Interviewer: The binder covers a largely helical surface of the target, a STAS/SEC14 domain-containing protein from Cyanophyceae.

The target sequence is: MLKTFHRGRHLIWYDDILRDTRQLLKVINELSDADLGQFIEGALLVRARRRAPALPSEETALLLEINQGIPTDLRDRYQGLLEKRDEGALTDAEYAELLESNEQIEAIGVKRIEALAELATIRQVPLLKLMEDLGIQSPGVRS

The starting minibinder is: MITLREVLKYLFNEYVNNFAKSEKKKKKIIKELEEVKEIAKEILDDDGDEDGDISPKQAKKVIRIFLRLIRR

Predicted starting complex, target first:
Amino acid sequence: MLKTFHRGRHLIWYDDILRDTRQLLKVINELSDADLGQFIEGALLVRARRRAPALPSEETALLLEINQGIPTDLRDRYQGLLEKRDEGALTDAEYAELLESNEQIEAIGVKRIEALAELATIRQVPLLKLMEDLGIQSPGVRS
Amino acid sequence: MITLREVLKYLFNEYVNNFAKSEKKKKKIIKELEEVKEIAKEILDDDGDEDGDISPKQAKKVIRIFLRLIRR
């Protein structure tokens, strides 16, 4: 029984899927043989993922995403901008860079917490336990 | 299945590890997380405390609020 949220998104979703499928077939017909082969392989992986319990490759992809931290250059730039802001020294251009860096860090954090939650579900463990197992802990845990 | 407590612990660990070079900065991160907790209770809660499940969309809002406080 379908109990999804129905504030009009259900109907829009069906229409979007049908139109997108026809458009996808037109694009697929124009692909090179190599690109078509890559598309078919990707589609088969999606189908296999849907038909089976979580495969080792799915957990590997989640672990890779979780293990990506904030890139060092982004971290150093954001830190520098925050320090400059604390001194009252940001220019308008630097504030725009701070906002852009902030959005990138937000996106990374959202992806990581979502991947952690999904992996915790797959492994059937509490999220906090998973974070401990992966080394994502509060600094005071060892004391 | 994410709780507010779990998101806050994640943010604490992530930001202390990346940005807290000194005890003063660590205390600032802790203060900002306490503020996020209070704001999040108002936005998220009518059913649960920090230990109730929140949606991925709600977790995104908590992360966004924290980062907004950090950059202000």

What is that surface like?

Designer: It mixes hydrophobic and charged side chains and takes in some neighbouring loops. The binder meets it mainly with its first and third helices. Every structure and outcome here comes from computation, with no assay behind it.

Interviewer: The starting binder is our initial parent sequence. One candidate carries E6K/F19I. Glu6 lies against target Leu127 and Leu128, and Phe19 against target Ile70, Arg75, Tyr78 and Gln79. Which way does predicted affinity move?

Designer: Sharply downward, with no reliable placement of the binder. Either the charge reversal or the lost ring could be responsible.

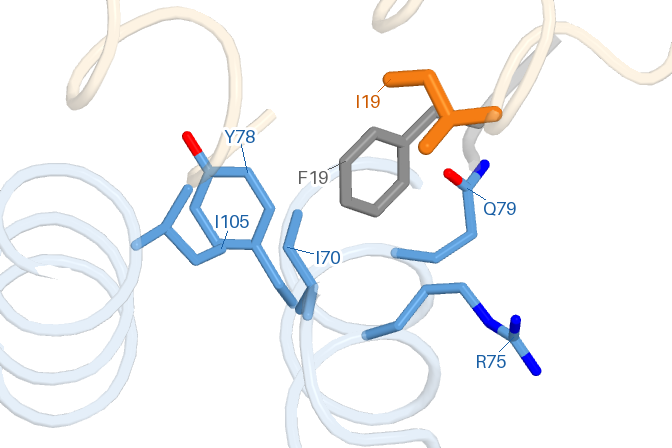
F19I near target Ile70, Arg75, Tyr78 and Gln79, overlaid on the parent's pose, with the old side chain gray, the new orange and target residues blue. Throughout, dashed lines are the polar contacts of just the one model drawn; some don't hold up in repeat predictions, and the text doesn't count them.

Interviewer: Would F19T alone, at that same site, help or hurt?

Designer: Hurt badly, by prediction, and the binding position is again uncertain. Small, polar threonine probably cannot cover the patch that phenylalanine spans.

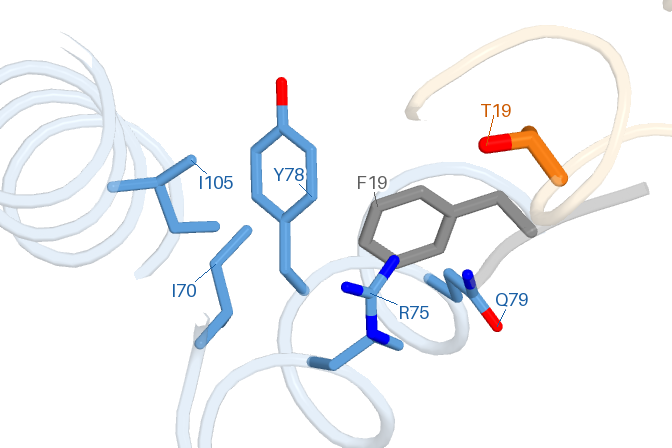
F19T beside target Ile70, Arg75, Tyr78 and Gln79.

Interviewer: Lys60, in the third helix, rests on target Val110. Does K60L strengthen the hold?

Designer: No, predicted binding gets much weaker, and no clear pose emerges. Leucine might seem to suit valine, but the target's Glu106 and Glu114 are nearby, so the positive charge may matter.

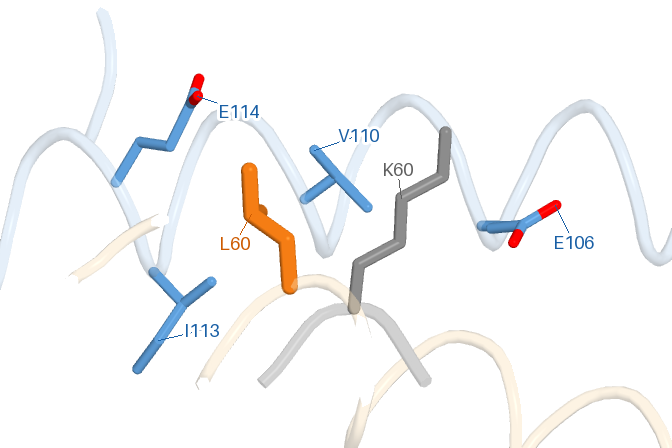
K60L among target Glu106, Val110, Ile113 and Glu114.

Interviewer: I2V/F19Y changes Phe19 along with Ile2, which touches target Ala117 and Leu127. Does it bind more tightly or more loosely than the parent sequence?

Designer: Far more loosely in the prediction, without a dependable pose. The shorter valine and the added hydroxyl are both suspects.

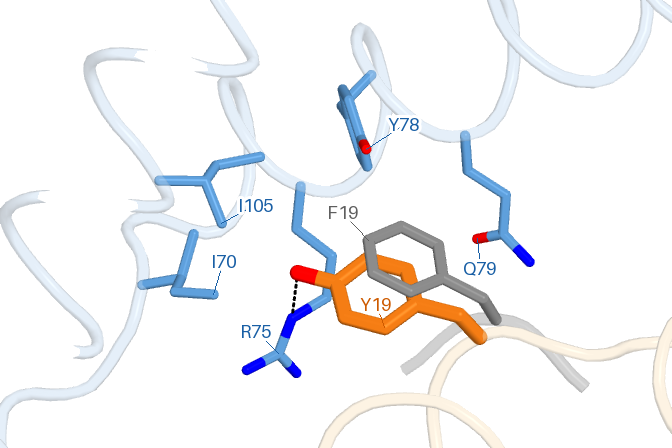
F19Y beside target Ile70, Arg75, Tyr78 and Gln79.

Interviewer: Glu14 forms a salt bridge with target Arg112. Would E14D tighten or loosen the grip?

Designer: The prediction is that it loosens, and the placement becomes doubtful. Aspartate keeps the charge but is one carbon shorter, perhaps too short to reach the arginine.

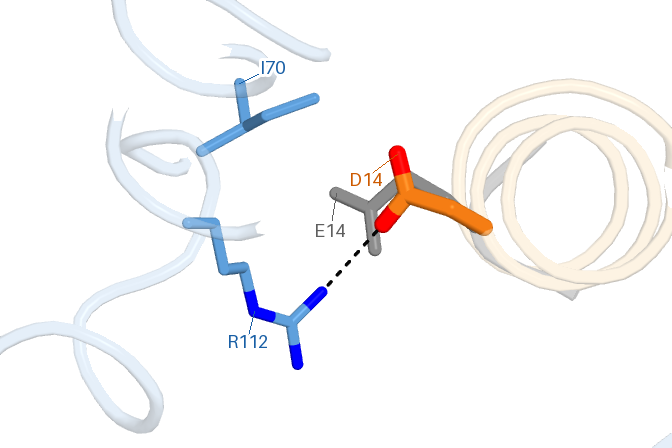
E14D with target Ile70 and Arg112.

Interviewer: Leu67, in the third helix, sits against target Ile105 and Glu106. Where does L67M take affinity?

Designer: Steeply upward, as computed. Met67 keeps both contacts and adds target Asn102, with a backbone hydrogen bond. The binder's Tyr10 also gains a hydrogen bond to the backbone of target Gly109, while its Ile63 leaves target Glu106. The longer, flexible side chain probably seats the helix better. This becomes the parent sequence.

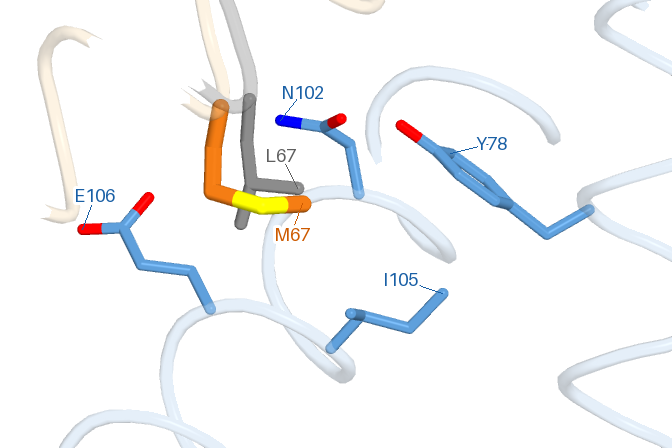
L67M with target Tyr78, Asn102, Ile105 and Glu106.

Interviewer: Besides that bond, Tyr10 packs against target Gly109, Ile113, Leu116 and Met131. Lys26 has no regular partner. Would Y10F/K26F help or hurt?

Designer: Neither, really, in the prediction, so the parent stays. Phe10 loses the hydrogen bond but keeps the packing and adds target Arg112, while Phe26 makes no lasting contact. The hydroxyl looks dispensable.

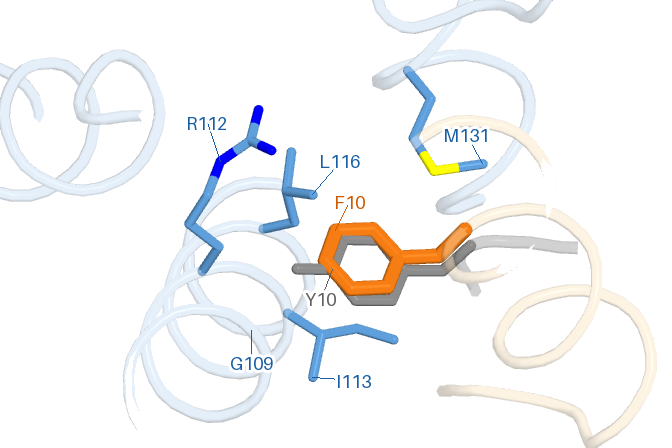
Y10F with target Gly109, Arg112, Ile113, Leu116 and Met131.

Interviewer: Lys25 only grazes target Gln79 and Glu83, and Lys60 still meets target Val110. Does K25E/K60R strengthen binding?

Designer: No, predicted binding stays roughly level, and neither mutation is kept. Glu25 finds no stable partner. Arg60 retains Val110 and forms a salt bridge with target Glu114, consistent with a positive charge suiting this spot.

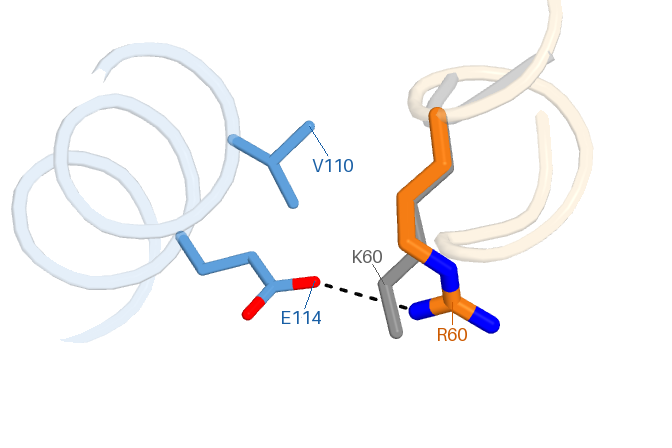
K60R with target Val110 and Glu114.

Interviewer: Ile2 now touches target Leu127, and Asn18 touches target Ile70 and Arg75. Is I2N/N18Q tighter or looser?

Designer: Much looser, as modelled, and the binder shifts. Asn2 loses contact, Gln18 makes a backbone hydrogen bond with target Gln79, and the binder's Glu6, Val7 and Lys9 each lose a hydrophobic partner. New contacts elsewhere apparently fail to compensate. Either mutation could drive the shift.

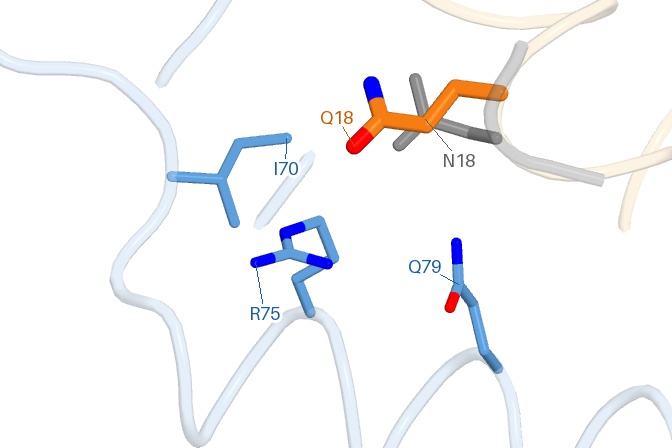
N18Q with target Ile70, Arg75 and Gln79, the old binder overlaid on the new pose.

Interviewer: Y10V/R72Y changes Tyr10, in its patch around target Ile113, and the final residue, Arg72, which has a backbone hydrogen bond with target Arg85. What happens to the grip?

Designer: It is predicted to loosen greatly. Val10 reaches only target Ile113 and Met131, and Tyr72 merely brushes Arg85. Valine probably underfills the patch, though both losses may count.

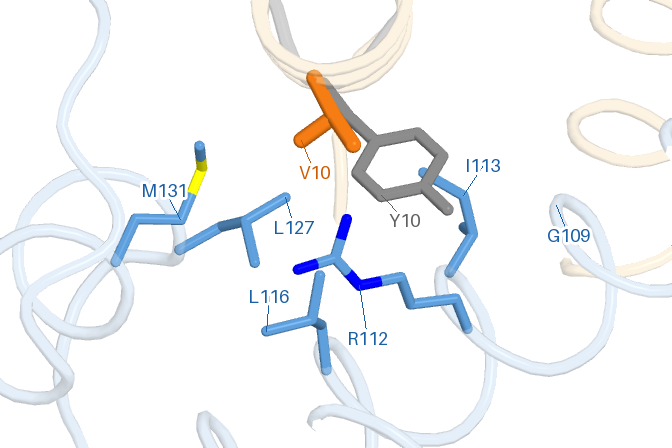
Y10V with target Gly109, Arg112, Ile113, Leu116 and Met131.

Interviewer: K25H/R71F alters the lightly engaged Lys25, and Arg71, which lies on target Leu99 and Asn102 and has a backbone bond with target Arg85. Which direction does affinity go?

Designer: Far downward, in the prediction. Phe71 keeps those contacts and adds target Tyr95 and Leu98, while His25 skims target Glu83 and Asp86. But the binder's Val7, Tyr10 and Ile70 each lose an interaction, so the local gain may come at the expense of the overall fit.

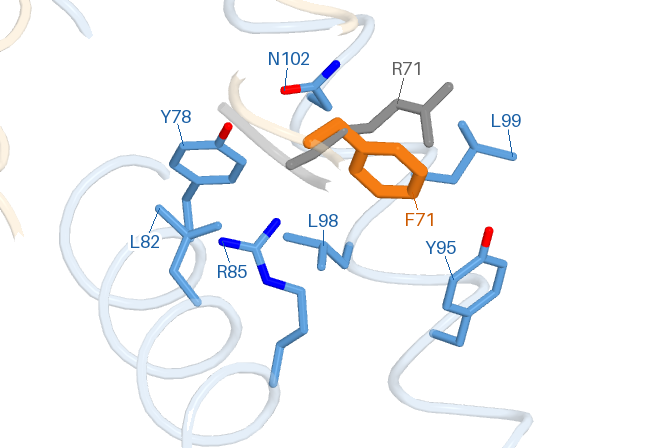
R71F with target Arg85, Tyr95, Leu98, Leu99 and Asn102.

Interviewer: Phe12 hardly reaches target Ser138, and Arg64 leans on target Glu106. Would F12M/R64F help or hurt?

Designer: Neither is predicted, and the parent is unchanged. Met12 has no persistent contact, and Phe64 still leans on Glu106. Neither original side chain seems essential.

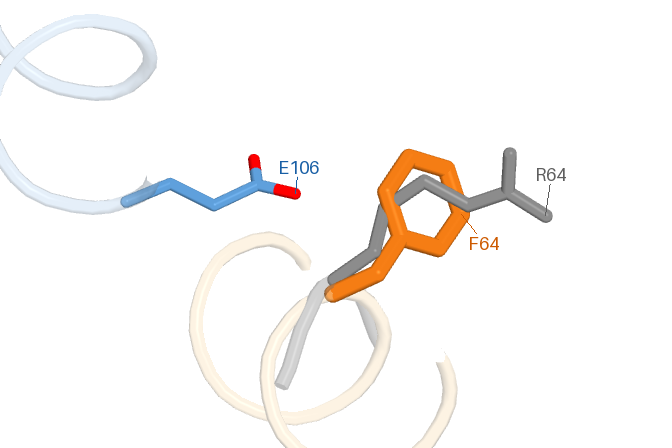
R64F beside target Glu106.

Interviewer: Y10F/N13V revisits Tyr10 and changes Asn13, which packs against target Ile136 and Gln137 and hydrogen-bonds to the backbone of target Ile136 and Ser138. Does it strengthen the hold?

Designer: Yes, predicted binding strengthens, and both mutations enter the parent sequence. Phe10 packs as it did earlier. Val13 gives up the hydrogen bonds, keeps the packing and adds target Met131. Together they plausibly make a more continuous hydrophobic face. Y10F changed little alongside K26F, which points toward N13V without isolating it.

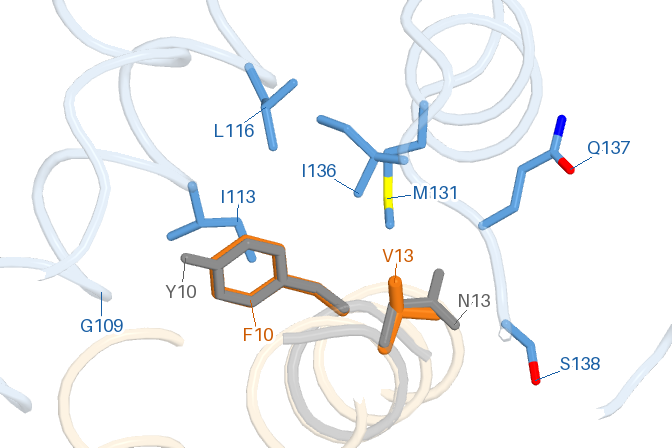
Y10F/N13V with target Gly109, Ile113, Leu116, Met131, Ile136, Gln137 and Ser138.

Interviewer: Phe10 covers target Gly109, Arg112, Ile113, Leu116 and Met131, and Arg64 now has a salt bridge with target Glu106. Does F10S/R64E bind more tightly or more loosely?

Designer: Much more loosely, by prediction, with no trustworthy pose. Serine probably leaves the hydrophobic patch uncovered, and Glu64 may repel Glu106. The two effects cannot be separated.

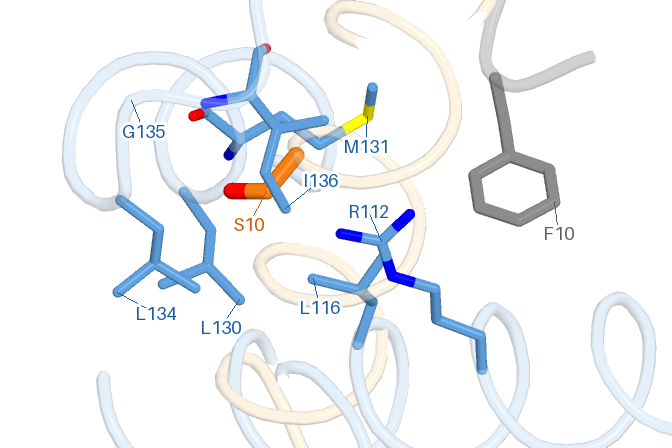
F10S near target Arg112, Leu116, Met131 and Ile136, overlaid on the parent's pose.

Interviewer: Glu6 still touches target Leu127 and Leu128, and Phe19 its patch around target Tyr78. Would E6Q/F19L tighten or loosen the grip?

Designer: Loosen it severely, as computed. Gln6 keeps only Leu127, and Leu19 only Tyr78. That fits a need for the broad ring at position 19, although E6Q may contribute.

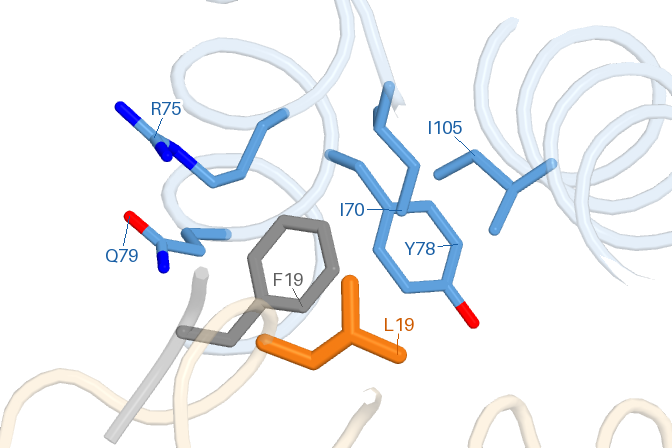
F19L beside target Ile70, Arg75, Tyr78 and Gln79.

Interviewer: F10M/N17T changes Phe10 and Asn17, which hydrogen-bonds to the backbone of target Gln137 and touches target Pro139. Where does affinity move?

Designer: The predicted drop is large. Met10 keeps most of the ring's partners but loses target Met131, as does the binder's Val13, and Thr17 lets go of the target loop. Either the missing ring or the lost loop anchor could explain it.

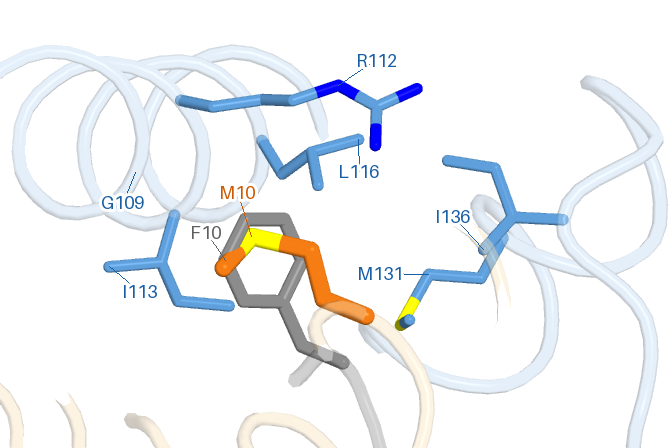
F10M with target Gly109, Arg112, Ile113, Leu116, Met131 and Ile136.

Interviewer: Lys28, in the second helix, sits close to the like-charged target Arg85. Would K28R help or hurt?

Designer: Neither, in the prediction, so Lys28 stays. Arg28 forms a salt bridge with target Asp86 but remains near Arg85, so the electrostatics probably change little overall.

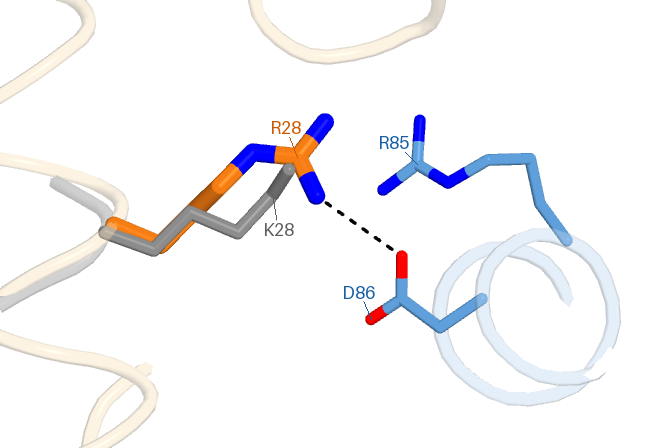
K28R with target Arg85 and Asp86.

Interviewer: F19Y/K60P changes Phe19, on target Ile70, Arg75, Tyr78 and Gln79, and Lys60, on target Val110. Does it strengthen binding?

Designer: No, predicted binding weakens. Tyr19 loses target Ile70, as does the binder's Asn18, so the hydroxyl may disturb that corner. Pro60 keeps Val110 but lacks the charge and could strain the helix. Either may be responsible.

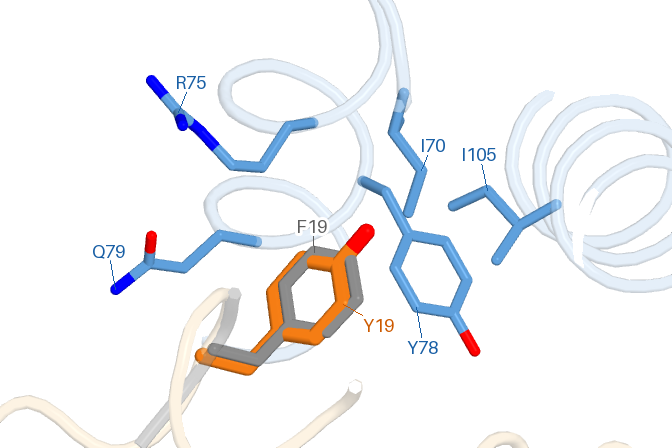
F19Y with target Ile70, Arg75, Tyr78 and Gln79.

Interviewer: Tyr15 packs against target Ile105, while Lys21, in a loop, has no consistent contact. Is Y15F/K21D tighter or looser than the parent sequence?

Designer: Tighter, as predicted, and both mutations are kept. Phe15 stays on Ile105, and Asp21 just brushes target Gln79. Dropping a hydroxyl may suit that hydrophobic spot, but these contacts do not really explain the gain or show which mutation supplies it.

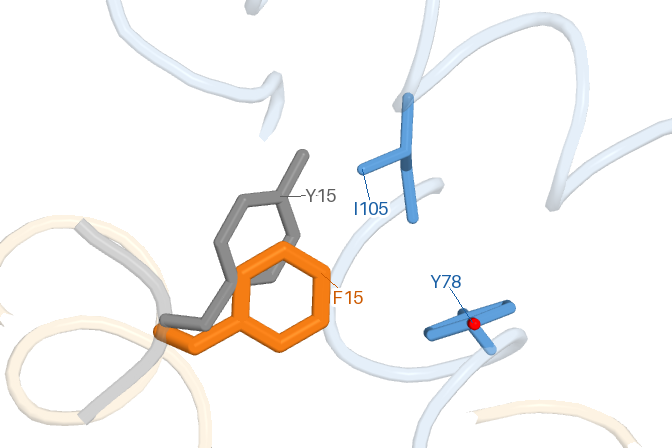
Y15F with target Tyr78 and Ile105.

Interviewer: Which design comes out best overall?

Designer: That last candidate, which carries Y10F/N13V/Y15F/K21D/L67M. It is predicted to bind far better than the start, with a confidently modelled interface.

Its sequence is: MITLREVLKFLFVEFVNNFADSEKKKKKIIKELEEVKEIAKEILDDDGDEDGDISPKQAKKVIRIFMRLIRR

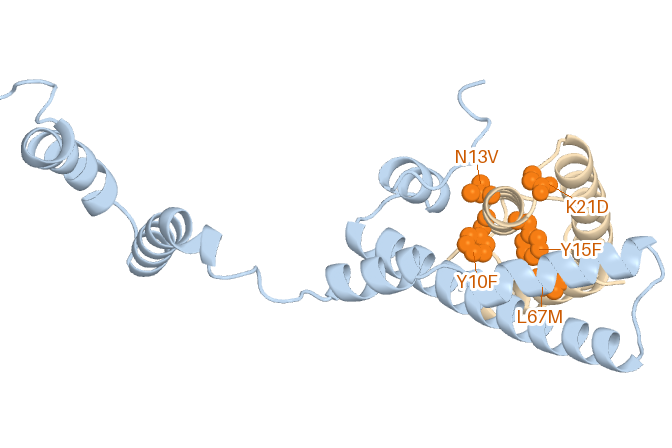
The final complex, with the target pale blue, the binder pale orange and side chains that differ from the start as orange spheres.

Interviewer: What does this target want from a binder?

Designer: The predictions favor a hydrophobic face on the first helix. That means an aromatic ring at position 10 against target Ile113, Leu116 and Met131, valine at 13 beside it, and phenylalanine at 15 on target Ile105, though those choices come from paired mutations. Position 19 favors phenylalanine against target Ile70, Arg75, Tyr78 and Gln79, since every candidate replacing it fares worse. On the third helix, methionine at 67, reaching target Asn102, Ile105 and Glu106, gives the clearest single gain.

Around that core, they favor glutamate at 14 for target Arg112 and a long, positive side chain at 60. More tentatively, they favor keeping Glu6, Asn17, Asn18, Arg71 and Arg72. They argue against shrinking the rings at 10 and 19, shortening the acid at 14, or putting a negative charge at 64, opposite target Glu106. An extra salt bridge or added packing does not by itself raise predicted affinity, especially when other contacts slip.